Target, a low-complexity protein from bacteria (possibly one domain of it): MPTPRIIDDGAYHCLRLADFEGFHEHIANRATVDFSNSDLRGVDLRAIDPRKVILRGAYLRDADLRGLDLRDAELEGCSLRHAQVSGTFFPANVSPQEIQNSVEYGTRVRTTDG

Starting binder, a nanobody: QVQLQESGGGSVQAGGSLRLSCVASGSIFRIILMDWYRQAPGKQRELVAGISRDLRSLYGDFVKGRFTISRDNAKNTVYLQMDSLKPEDTAVYYCAADIRTGRGPPERYWGHGTQVTVSS

Modelled complex:
């Protein structure tokens, strides 16, 4: 099992520091930022624009995702144990049961082929 | 033009302490982040510590409470207090900062590095 990567990107560092002003300054003119397979455990992600942030495989244990619209996000391989997901909209290619299992047990999210 | 200058490196015995400093100078509108990285020969560069403008900090797992990052915003300076040094800490330590020089997005600048050598 690979370890979470630590990304050399100021937006990522700001987010992990809960420096949301600095985060927004870093992403203002960027189309996307790649946080795939990264360590985001315990991070408050409510400040992100999900259309700009790639989360595939991210480690989201204890993260705060409340109210985020993730319907266009790619979540394959994410782990969500104890993440806060009240009001979160998940992509159609991830079943509610898969999300619930990941939140409760920390299993990696598997998306459907369909 | 922005420059980062590290100082405070040197040689110490295991168990000793060093304090690194890094000063940012030049055309600076705002410094967002200030970080310390290190690179040992034959290894990848790794994050040691980072600190935001409002003084929130984080550390690489290997630090285990031995190092303390701090920042003086009035002097555009970041510090790294390194205590309980081990031979494994031997590396070149680099200062990095994300700086806005004007209206554009922040850009990352790097110092030239300062050698830290810890002998047993």
């Amino acid at each position: 099992m690979p370890t979470p990567r630590i990304i050399d990107d100021g937006a990522y560092h700001c987010l992990r520091l809960a420096d949301f002003e600095g985060f927004h300054e870093h992403i203002a003119n960027r189309a996307t930022v790649d946080f795939s397979n990264s360590d985001l455990r315990g991070v408050d992600l409510r400040a992100i624009d999900p259309r700009k942030v790639i989360l595939r495989g991210a480690y989201l244990r204890d993260a705060d995702l409340r109210g985020l619209d993730l319907r266009d996000a790619e979540l394959e391989g994410c782990s969500l144990r104890h993440a806060q997901v009240s009001g979160t909209f998940f992509p159609a290619n991830v079943s509610p049961q898969e999300i619930q299992n990941s939140v409760e047990y920390g299993t990696r999210v598997r998306t459907t082929d369909g | 033009q922005v420059q980062l200058q590290e100082s405070g490196g040197g040689s110490v015995q295991a168990g000793g302490s060093l304090r690194l400093s890094c000063v940012a100078s030049g055309s600076i509108f705002r410094i967002i982040l200030m970080d310390w990285y290190r690179q040992a020969p034959g290894k990848q560069r790794e994050l040691v510590a980072g600190i935001s403008r409002d003084l929130r900090s984080l550390y690489g797992d290997f630090v285990k409470g031995r190092f303390t990052i701090s920042r003086d915003n009035a002097k555009n300076t970041v510090y790294l207090q390194m205590d309980s040094l081990k031979p494994e800490d031997t590396a070149v330590y680099y200062c990095a900062a994300d700086i806005r020089t004007g209206r554009g997005p922040p850009e990352r600048y790097w110092g030239h590095g300062t050698q830290v050598t810890v002998s047993s």

Residues are numbered sequentially along each chain, not by an antibody scheme. Every structure here is modelled, so each statement about binding is a computed expectation, not a laboratory measurement.

The binding site on the target combines helical residues (Gly10, His13, Cys14, Arg16, Leu17, Gly22, Glu25 and His26) with loop residues (Ile6, Ile7, Asp8, Ala18, Asp19 and Asn29). It therefore offers acidic side chains, two histidines and a nonpolar patch around Leu17.

The starting binder meets each of these features. In CDR1, Arg30 forms a salt bridge with target Glu25, Ile32 rests against His26, and Leu33 covers Gly10 and Cys14. In the framework, Tyr37 hydrogen-bonds to Asp8 and His13, Arg45 pairs with Asp8, and Leu47 lies on His13. In CDR2, Ser52 touches Asp19, Arg56 lies along Leu17 and Ala18, and Leu58 covers Arg16 and Leu17. In CDR3, Asp98 hydrogen-bonds to His26, Arg100 pairs with Glu25, Pro106 sits against Glu25 and His26, and Arg108 pairs with Asp8.

## Trial 1: R56L + D98E

If R56L + D98E goes ahead, the best design so far is predicted to outperform the mutant by a wide margin. Before the edits, binder Arg56 in CDR2 lies against target Leu17 and Ala18, while Asp98 in CDR3 hydrogen-bonds to His26. Afterwards the model finds no reliable placement for the binder, so there are no new contacts to read. Glutamate keeps the charge of aspartate but is longer, which may suit the space beside His26 poorly. The pair is tested together, so neither edit can be singled out. The starting design is kept.

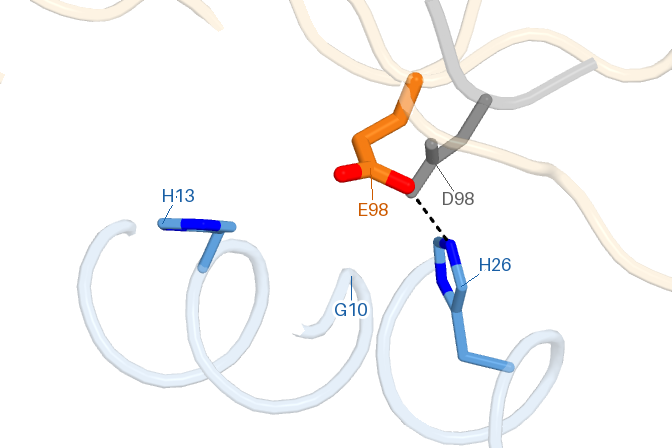
Close-up of D98E near target residues Gly10, His13 and His26, with the old side chain in gray, the new one in orange and the target in blue. Dashes in these pictures mark polar contacts in a single prediction; only those that persist from model to model count as bonds in the text.

## Trial 2: D98G

Consider D98G on its own. The prediction is that it reduces binding severely. Binder Asp98 both touches target His26 and hydrogen-bonds to it. Glycine has no side chain to do either, and the mutant's modelled position on the target is no longer dependable. The likely reason is the loss of that polar side chain. Asp98 stays.

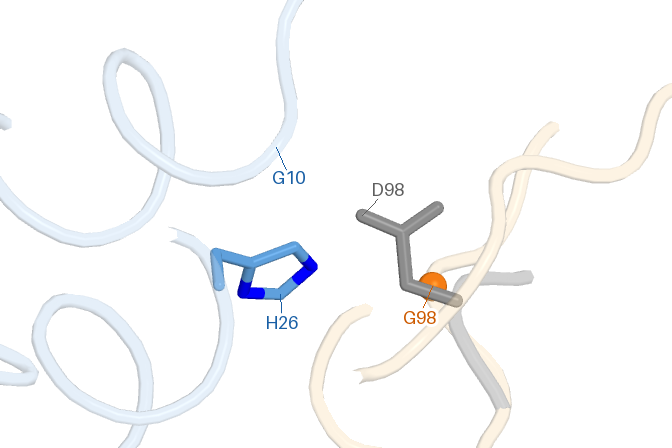
Close-up of D98G near target residues Gly10 and His26.

## Trial 3: I32P + D98H

Once I32P + D98H is introduced, the binder is expected to become far weaker. Ile32 in CDR1 and Asp98 in CDR3 both meet target His26, one through nonpolar contact and the other through a hydrogen bond. The model cannot place the mutant with confidence. Both edits alter the surroundings of the same histidine, and proline is also a rigid residue that may disturb the CDR1 loop. The shares of the two edits cannot be separated, and neither is carried forward.

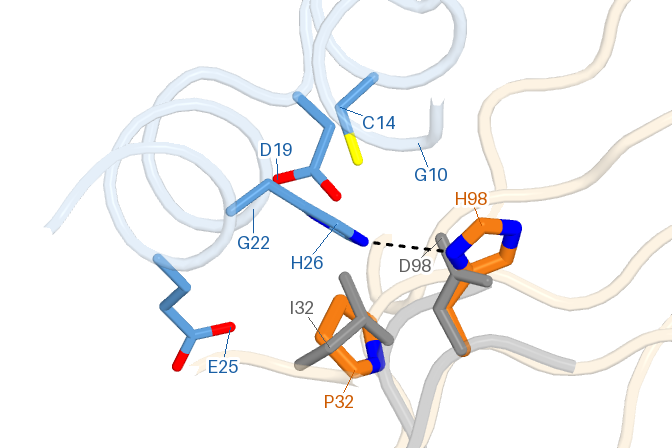
Close-up of I32P + D98H near target residues Gly10, Cys14, Asp19, Gly22, Glu25 and His26.

## Trial 4: D98L + R100Y

If D98L + R100Y goes ahead, the best design so far is predicted to remain much the better binder. In CDR3, Asp98 hydrogen-bonds to target His26 and Arg100 forms a salt bridge with Glu25. Leucine cannot form a side-chain hydrogen bond, and tyrosine lacks the positive charge that answers Glu25. Losing both polar partners may be why no trustworthy pose emerges, though the trial does not show which loss matters more. The starting design stands.

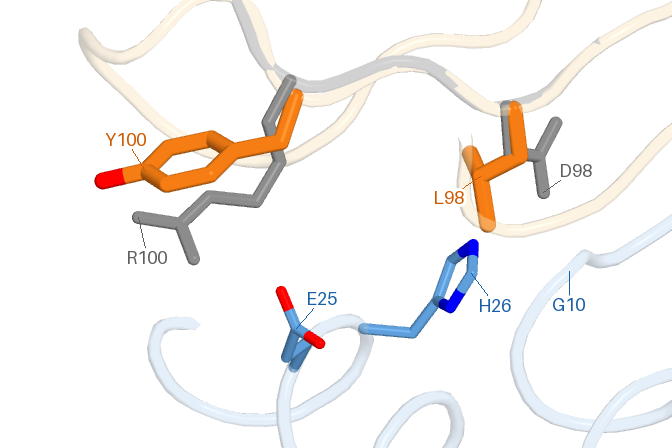
Close-up of D98L + R100Y, laid onto the earlier design's pose, near target residues Gly10, Glu25 and His26.

## Trial 5: R56I + P105F

Take R56I + P105F next. The prediction is that the pair reduces binding. In CDR2, Arg56 lies along target Leu17 and Ala18, whereas Ile56 only grazes Leu17. In CDR3, Pro105 makes faint contact with Glu25 and Asn29, whereas Phe105 sits firmly against Ala28 and Asn29. Elsewhere, binder Ser52 gains contact with Leu17, and Arg53 gains salt bridges with Glu21 and Glu25. Isoleucine's shorter reach may cost something at position 56, but these gains leave the overall decline largely unexplained. Neither edit is kept.

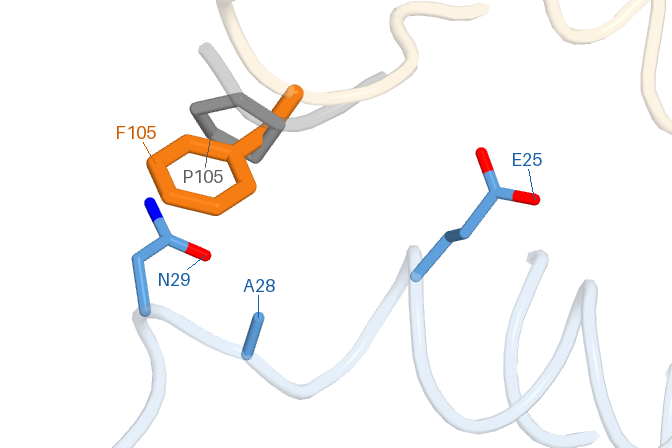
Close-up of P105F near target residues Glu25, Ala28 and Asn29.

## Trial 6: I32M

Once I32M is introduced, the binder is expected to become far weaker. Ile32 in CDR1 rests on target His26, and methionine is also nonpolar, so the edit looks mild. Even so, the model no longer settles on a credible pose. Polarity cannot be the explanation; the difference between a compact, branched side chain and a long, flexible one may be. Ile32 remains.

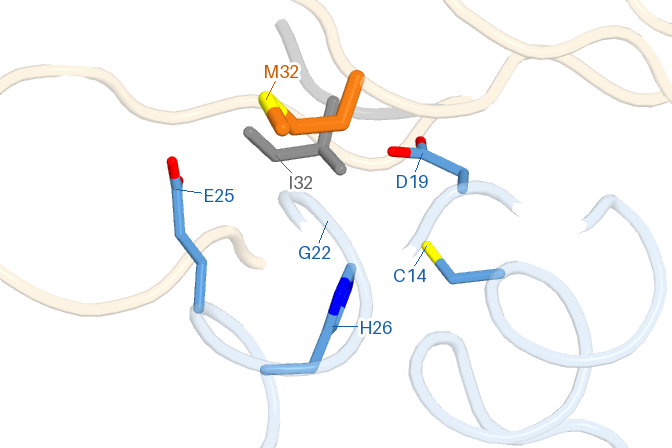
Close-up of I32M near target residues Cys14, Asp19, Gly22, Glu25 and His26.

## Trial 7: D98S

If D98S goes ahead, the best design so far is predicted to be outperformed by the mutant. Ser98 keeps what Asp98 has at target His26, both the contact and the hydrogen bond. Away from the edit, binder Arg56 gains a hydrogen bond to the backbone of Ala18. Serine is small and polar but carries no negative charge, which may be easier to accommodate with target Glu25 nearby. D98S is carried forward, so the mutant becomes the best design so far.

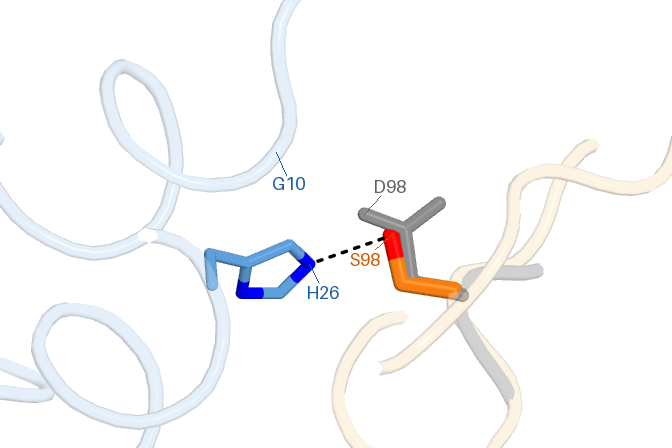
Close-up of D98S near target residues Gly10 and His26.

## Trial 8: D54K + E107Q

Consider D54K + E107Q. The prediction is that the pair does essentially nothing to binding. Asp54 in CDR2 and Glu107 in CDR3 have no steady contact with the target. Lys54 reaches Glu21 only faintly, and Gln107 still meets nothing consistently. The hydrogen bond from Arg56 to the backbone of Ala18 disappears, yet the overall prediction hardly moves. A plausible reading is that both positions lie at the margin of the interface. The edits are not adopted.

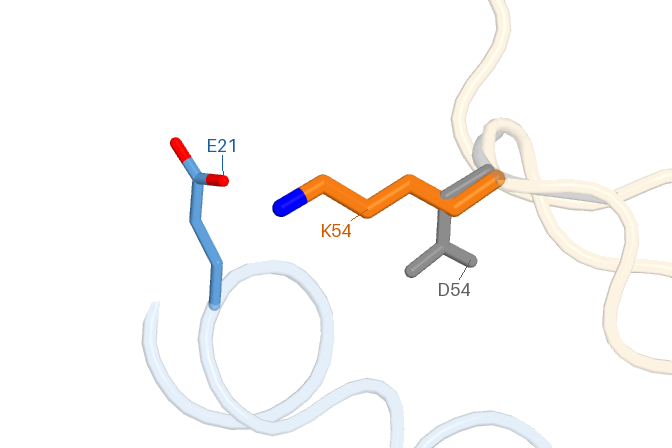
Close-up of D54K near target residue Glu21.

## Trial 9: S98H

Once S98H is introduced, the binder is expected to become weaker. His98 still touches target His26 and hydrogen-bonds to it, so the local contacts look intact. The losses are in the framework: Arg45 gives up its salt bridge with Asp8, and Leu47 its contact with Ile6. Histidine is much bulkier than serine, and making room for it may shift the binder slightly. Ser98 is retained.

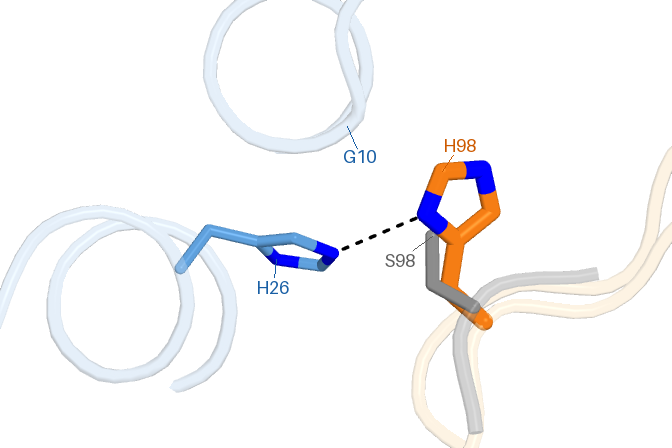
Close-up of S98H near target residues Gly10 and His26.

## Trial 10: G50P + R56K

If G50P + R56K goes ahead, the best design so far is predicted to be outperformed by the mutant. Both positions are in CDR2. Gly50 only brushes target Leu17, while Pro50 lies against both His13 and Leu17. Lys56 keeps the hydrogen bond to the backbone of Ala18 that Arg56 makes, and adds contact with Leu17. Proline's extra nonpolar surface plausibly suits Leu17, but the two edits arrive together and share the credit. Both are carried forward, alongside D98S.

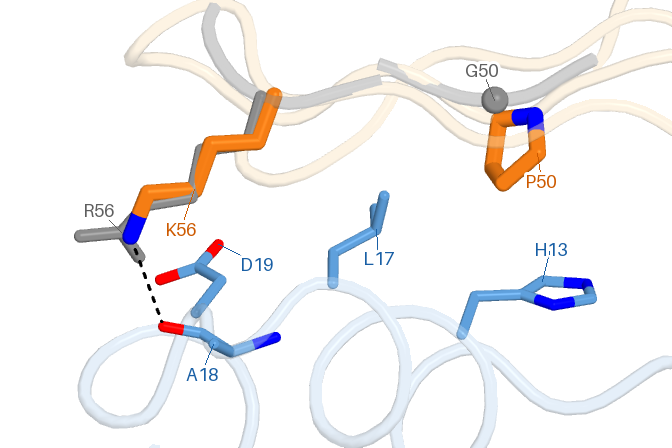
Close-up of G50P + R56K near target residues His13, Leu17, Ala18 and Asp19.

## Trial 11: I51T

Consider I51T. The prediction is that it reduces binding severely. Ile51 in CDR2 has only marginal contact with target Leu17, yet with threonine in its place the model loses any convincing pose. Threonine is more polar than isoleucine, but so slight a contact does not account for so large an effect. The cause stays open, and Ile51 is kept.

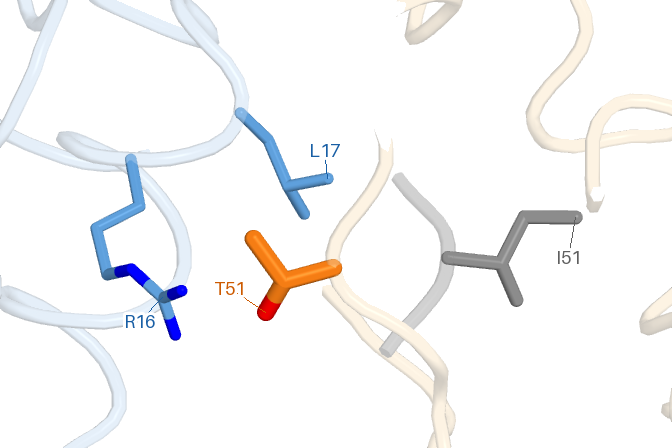
Close-up of I51T, laid onto the earlier design's pose, near target residues Arg16 and Leu17.

## Trial 12: I32D + R100S

Once I32D + R100S is introduced, the binder is expected to become weaker. Ile32 covers target Gly22 and His26, whereas Asp32 makes only faint contact with Asp19 and His26. Arg100 pairs with Glu25, whereas Ser100 has no steady partner. Lys56 also loses its contact with Leu17. The edits add a negative charge and remove a positive one beside an acidic part of the target, a likely mismatch, although their separate effects are unknown. Both original residues stay.

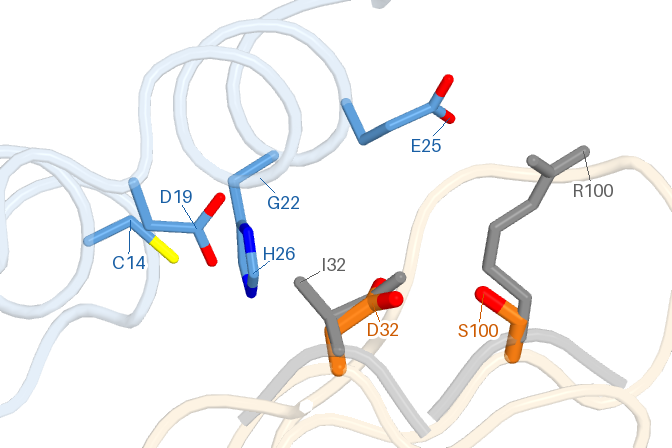
Close-up of I32D + R100S near target residues Cys14, Asp19, Gly22, Glu25 and His26.

## Trial 13: S98P

If S98P goes ahead, the best design so far is predicted to outperform the mutant by a wide margin. Pro98 still touches target His26, but the hydrogen bond is gone, as expected for a side chain with no polar group. In CDR2, Pro50 loses His13 and Lys56 loses its hydrogen bond to the backbone of Ala18. The missing polar group probably contributes to the decline. Ser98 stays.

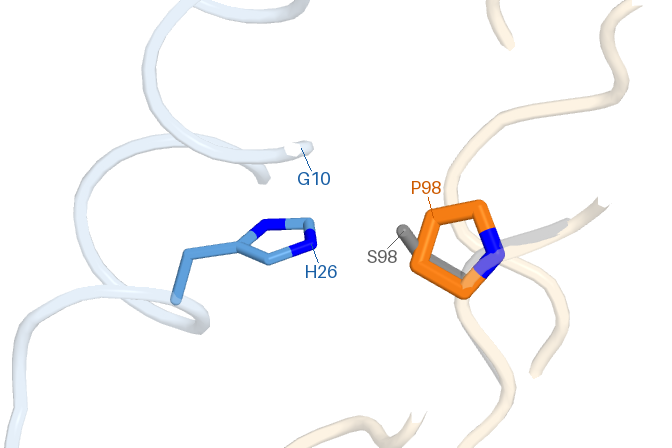
Close-up of S98P near target residues Gly10 and His26.

## Trial 14: P50G + R103S

Consider P50G + R103S. The prediction is that the pair reduces binding. Pro50 lies against target His13 and Leu17; Gly50 falls back to a light touch on Leu17. Position 103 in CDR3 has no steady contact either before or after. The lost nonpolar surface at position 50 is the likelier cause, though the trial does not isolate it. Pro50 and Arg103 are kept.

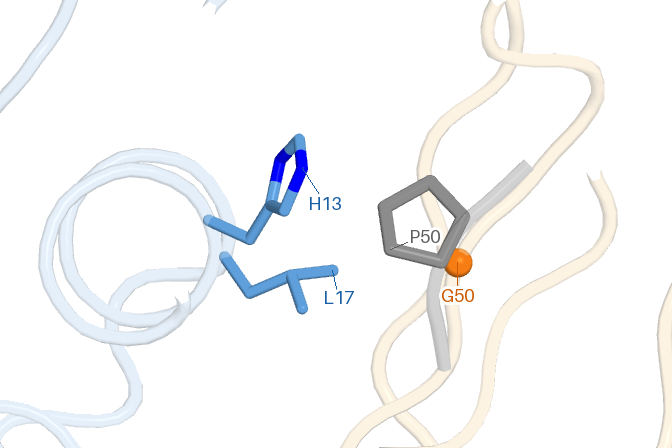
Close-up of P50G near target residues His13 and Leu17.

## Trial 15: L33Y + L58P

Once L33Y + L58P is introduced, the binder is expected to become far weaker. Leu33 in CDR1 lies on target His13, and Leu58 in CDR2 covers Arg16 and Leu17. The mutant has no dependable pose, so its contacts cannot be compared. Tyrosine is bulkier and more polar than leucine, and may not fit the space at position 33; the part played by proline at 58 cannot be separated. Both leucines remain.

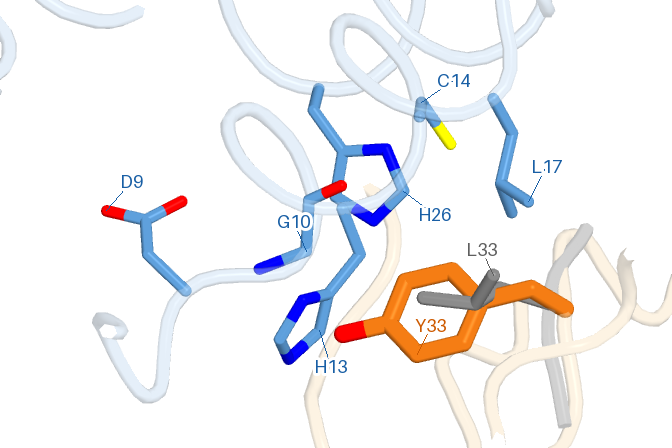
Close-up of L33Y, laid onto the earlier design's pose, near target residues Asp9, Gly10, His13, Cys14, Leu17 and His26.

## Trial 16: S57T + R108K

If S57T + R108K goes ahead, the best design so far is predicted to remain the better binder. Position 57 in CDR2 grazes target Leu17 with either residue. In CDR3, Arg108 lightly touches Gly10 and His13, and Lys108 lightly touches Asp8, Asp9 and His13. Elsewhere, Leu58 loses its contact with Leu17, and binder Asp54 comes close to target Asp19, where like charges should repel. Those distant changes may explain the decline better than the edited sites do. Neither edit is kept.

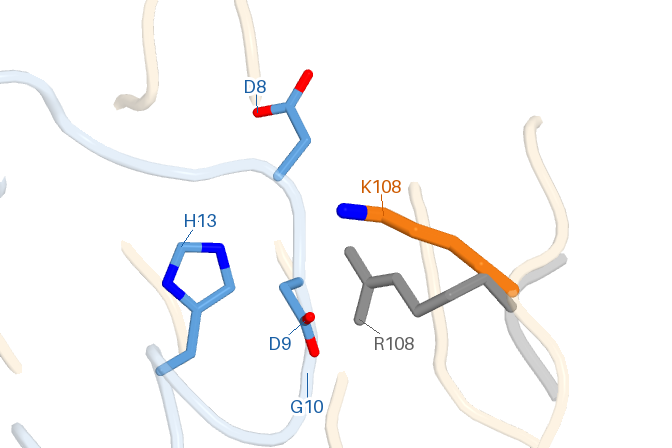
Close-up of R108K near target residues Asp8, Asp9, Gly10 and His13.

## The final design

The best design overall carries D98S + G50P + R56K and is predicted to bind far better than the starting binder. Its sequence: QVQLQESGGGSVQAGGSLRLSCVASGSIFRIILMDWYRQAPGKQRELVAPISRDLKSLYGDFVKGRFTISRDNAKNTVYLQMDSLKPEDTAVYYCAASIRTGRGPPERYWGHGTQVTVSS

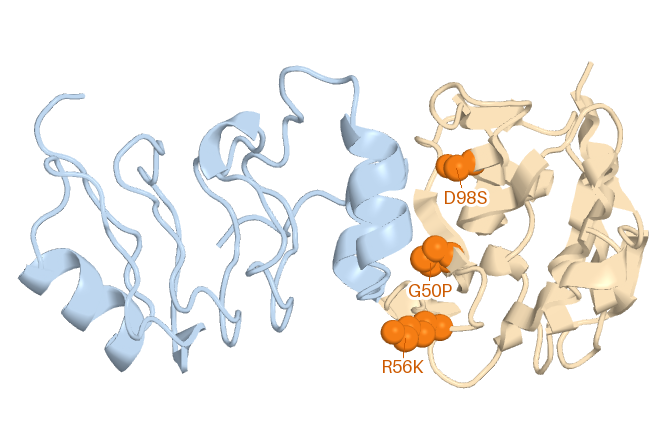
The whole final complex, with the target in pale blue, the binder in pale orange and the side chains that differ from the start as orange spheres.

## What this target wants from a binder

The predictions favor a small, polar, uncharged side chain at position 98, facing target His26. Serine outranks aspartate there, while glycine, histidine and proline each fall behind when tested alone. Keeping the hydrogen bond is not sufficient, since histidine keeps it too.

Position 32 favors isoleucine. Methionine alone fares far worse, so being nonpolar is not enough; proline and aspartate also do badly, though each is tested with a second edit.

In CDR2, the predictions favor nonpolar surface at position 50 against His13 and Leu17, and a long, positively charged residue at 56 that can reach Leu17 and the backbone of Ala18. Proline and lysine arrive together, so their individual value is less certain. Ile51 is best left alone, even though its contacts do not show why. Leu33 and Leu58 also look worth keeping, on the evidence of one joint trial.

Positive charge suits the acidic residues: Arg30 and Arg100 pair with Glu25, and Arg45 with Asp8. Arg100 is changed only in company, and the other two are never edited, so their importance is inferred from contacts. The predictions advise against adding negative charge near Asp19 and Glu25, bulk at position 98, or a loss of nonpolar cover around Leu17.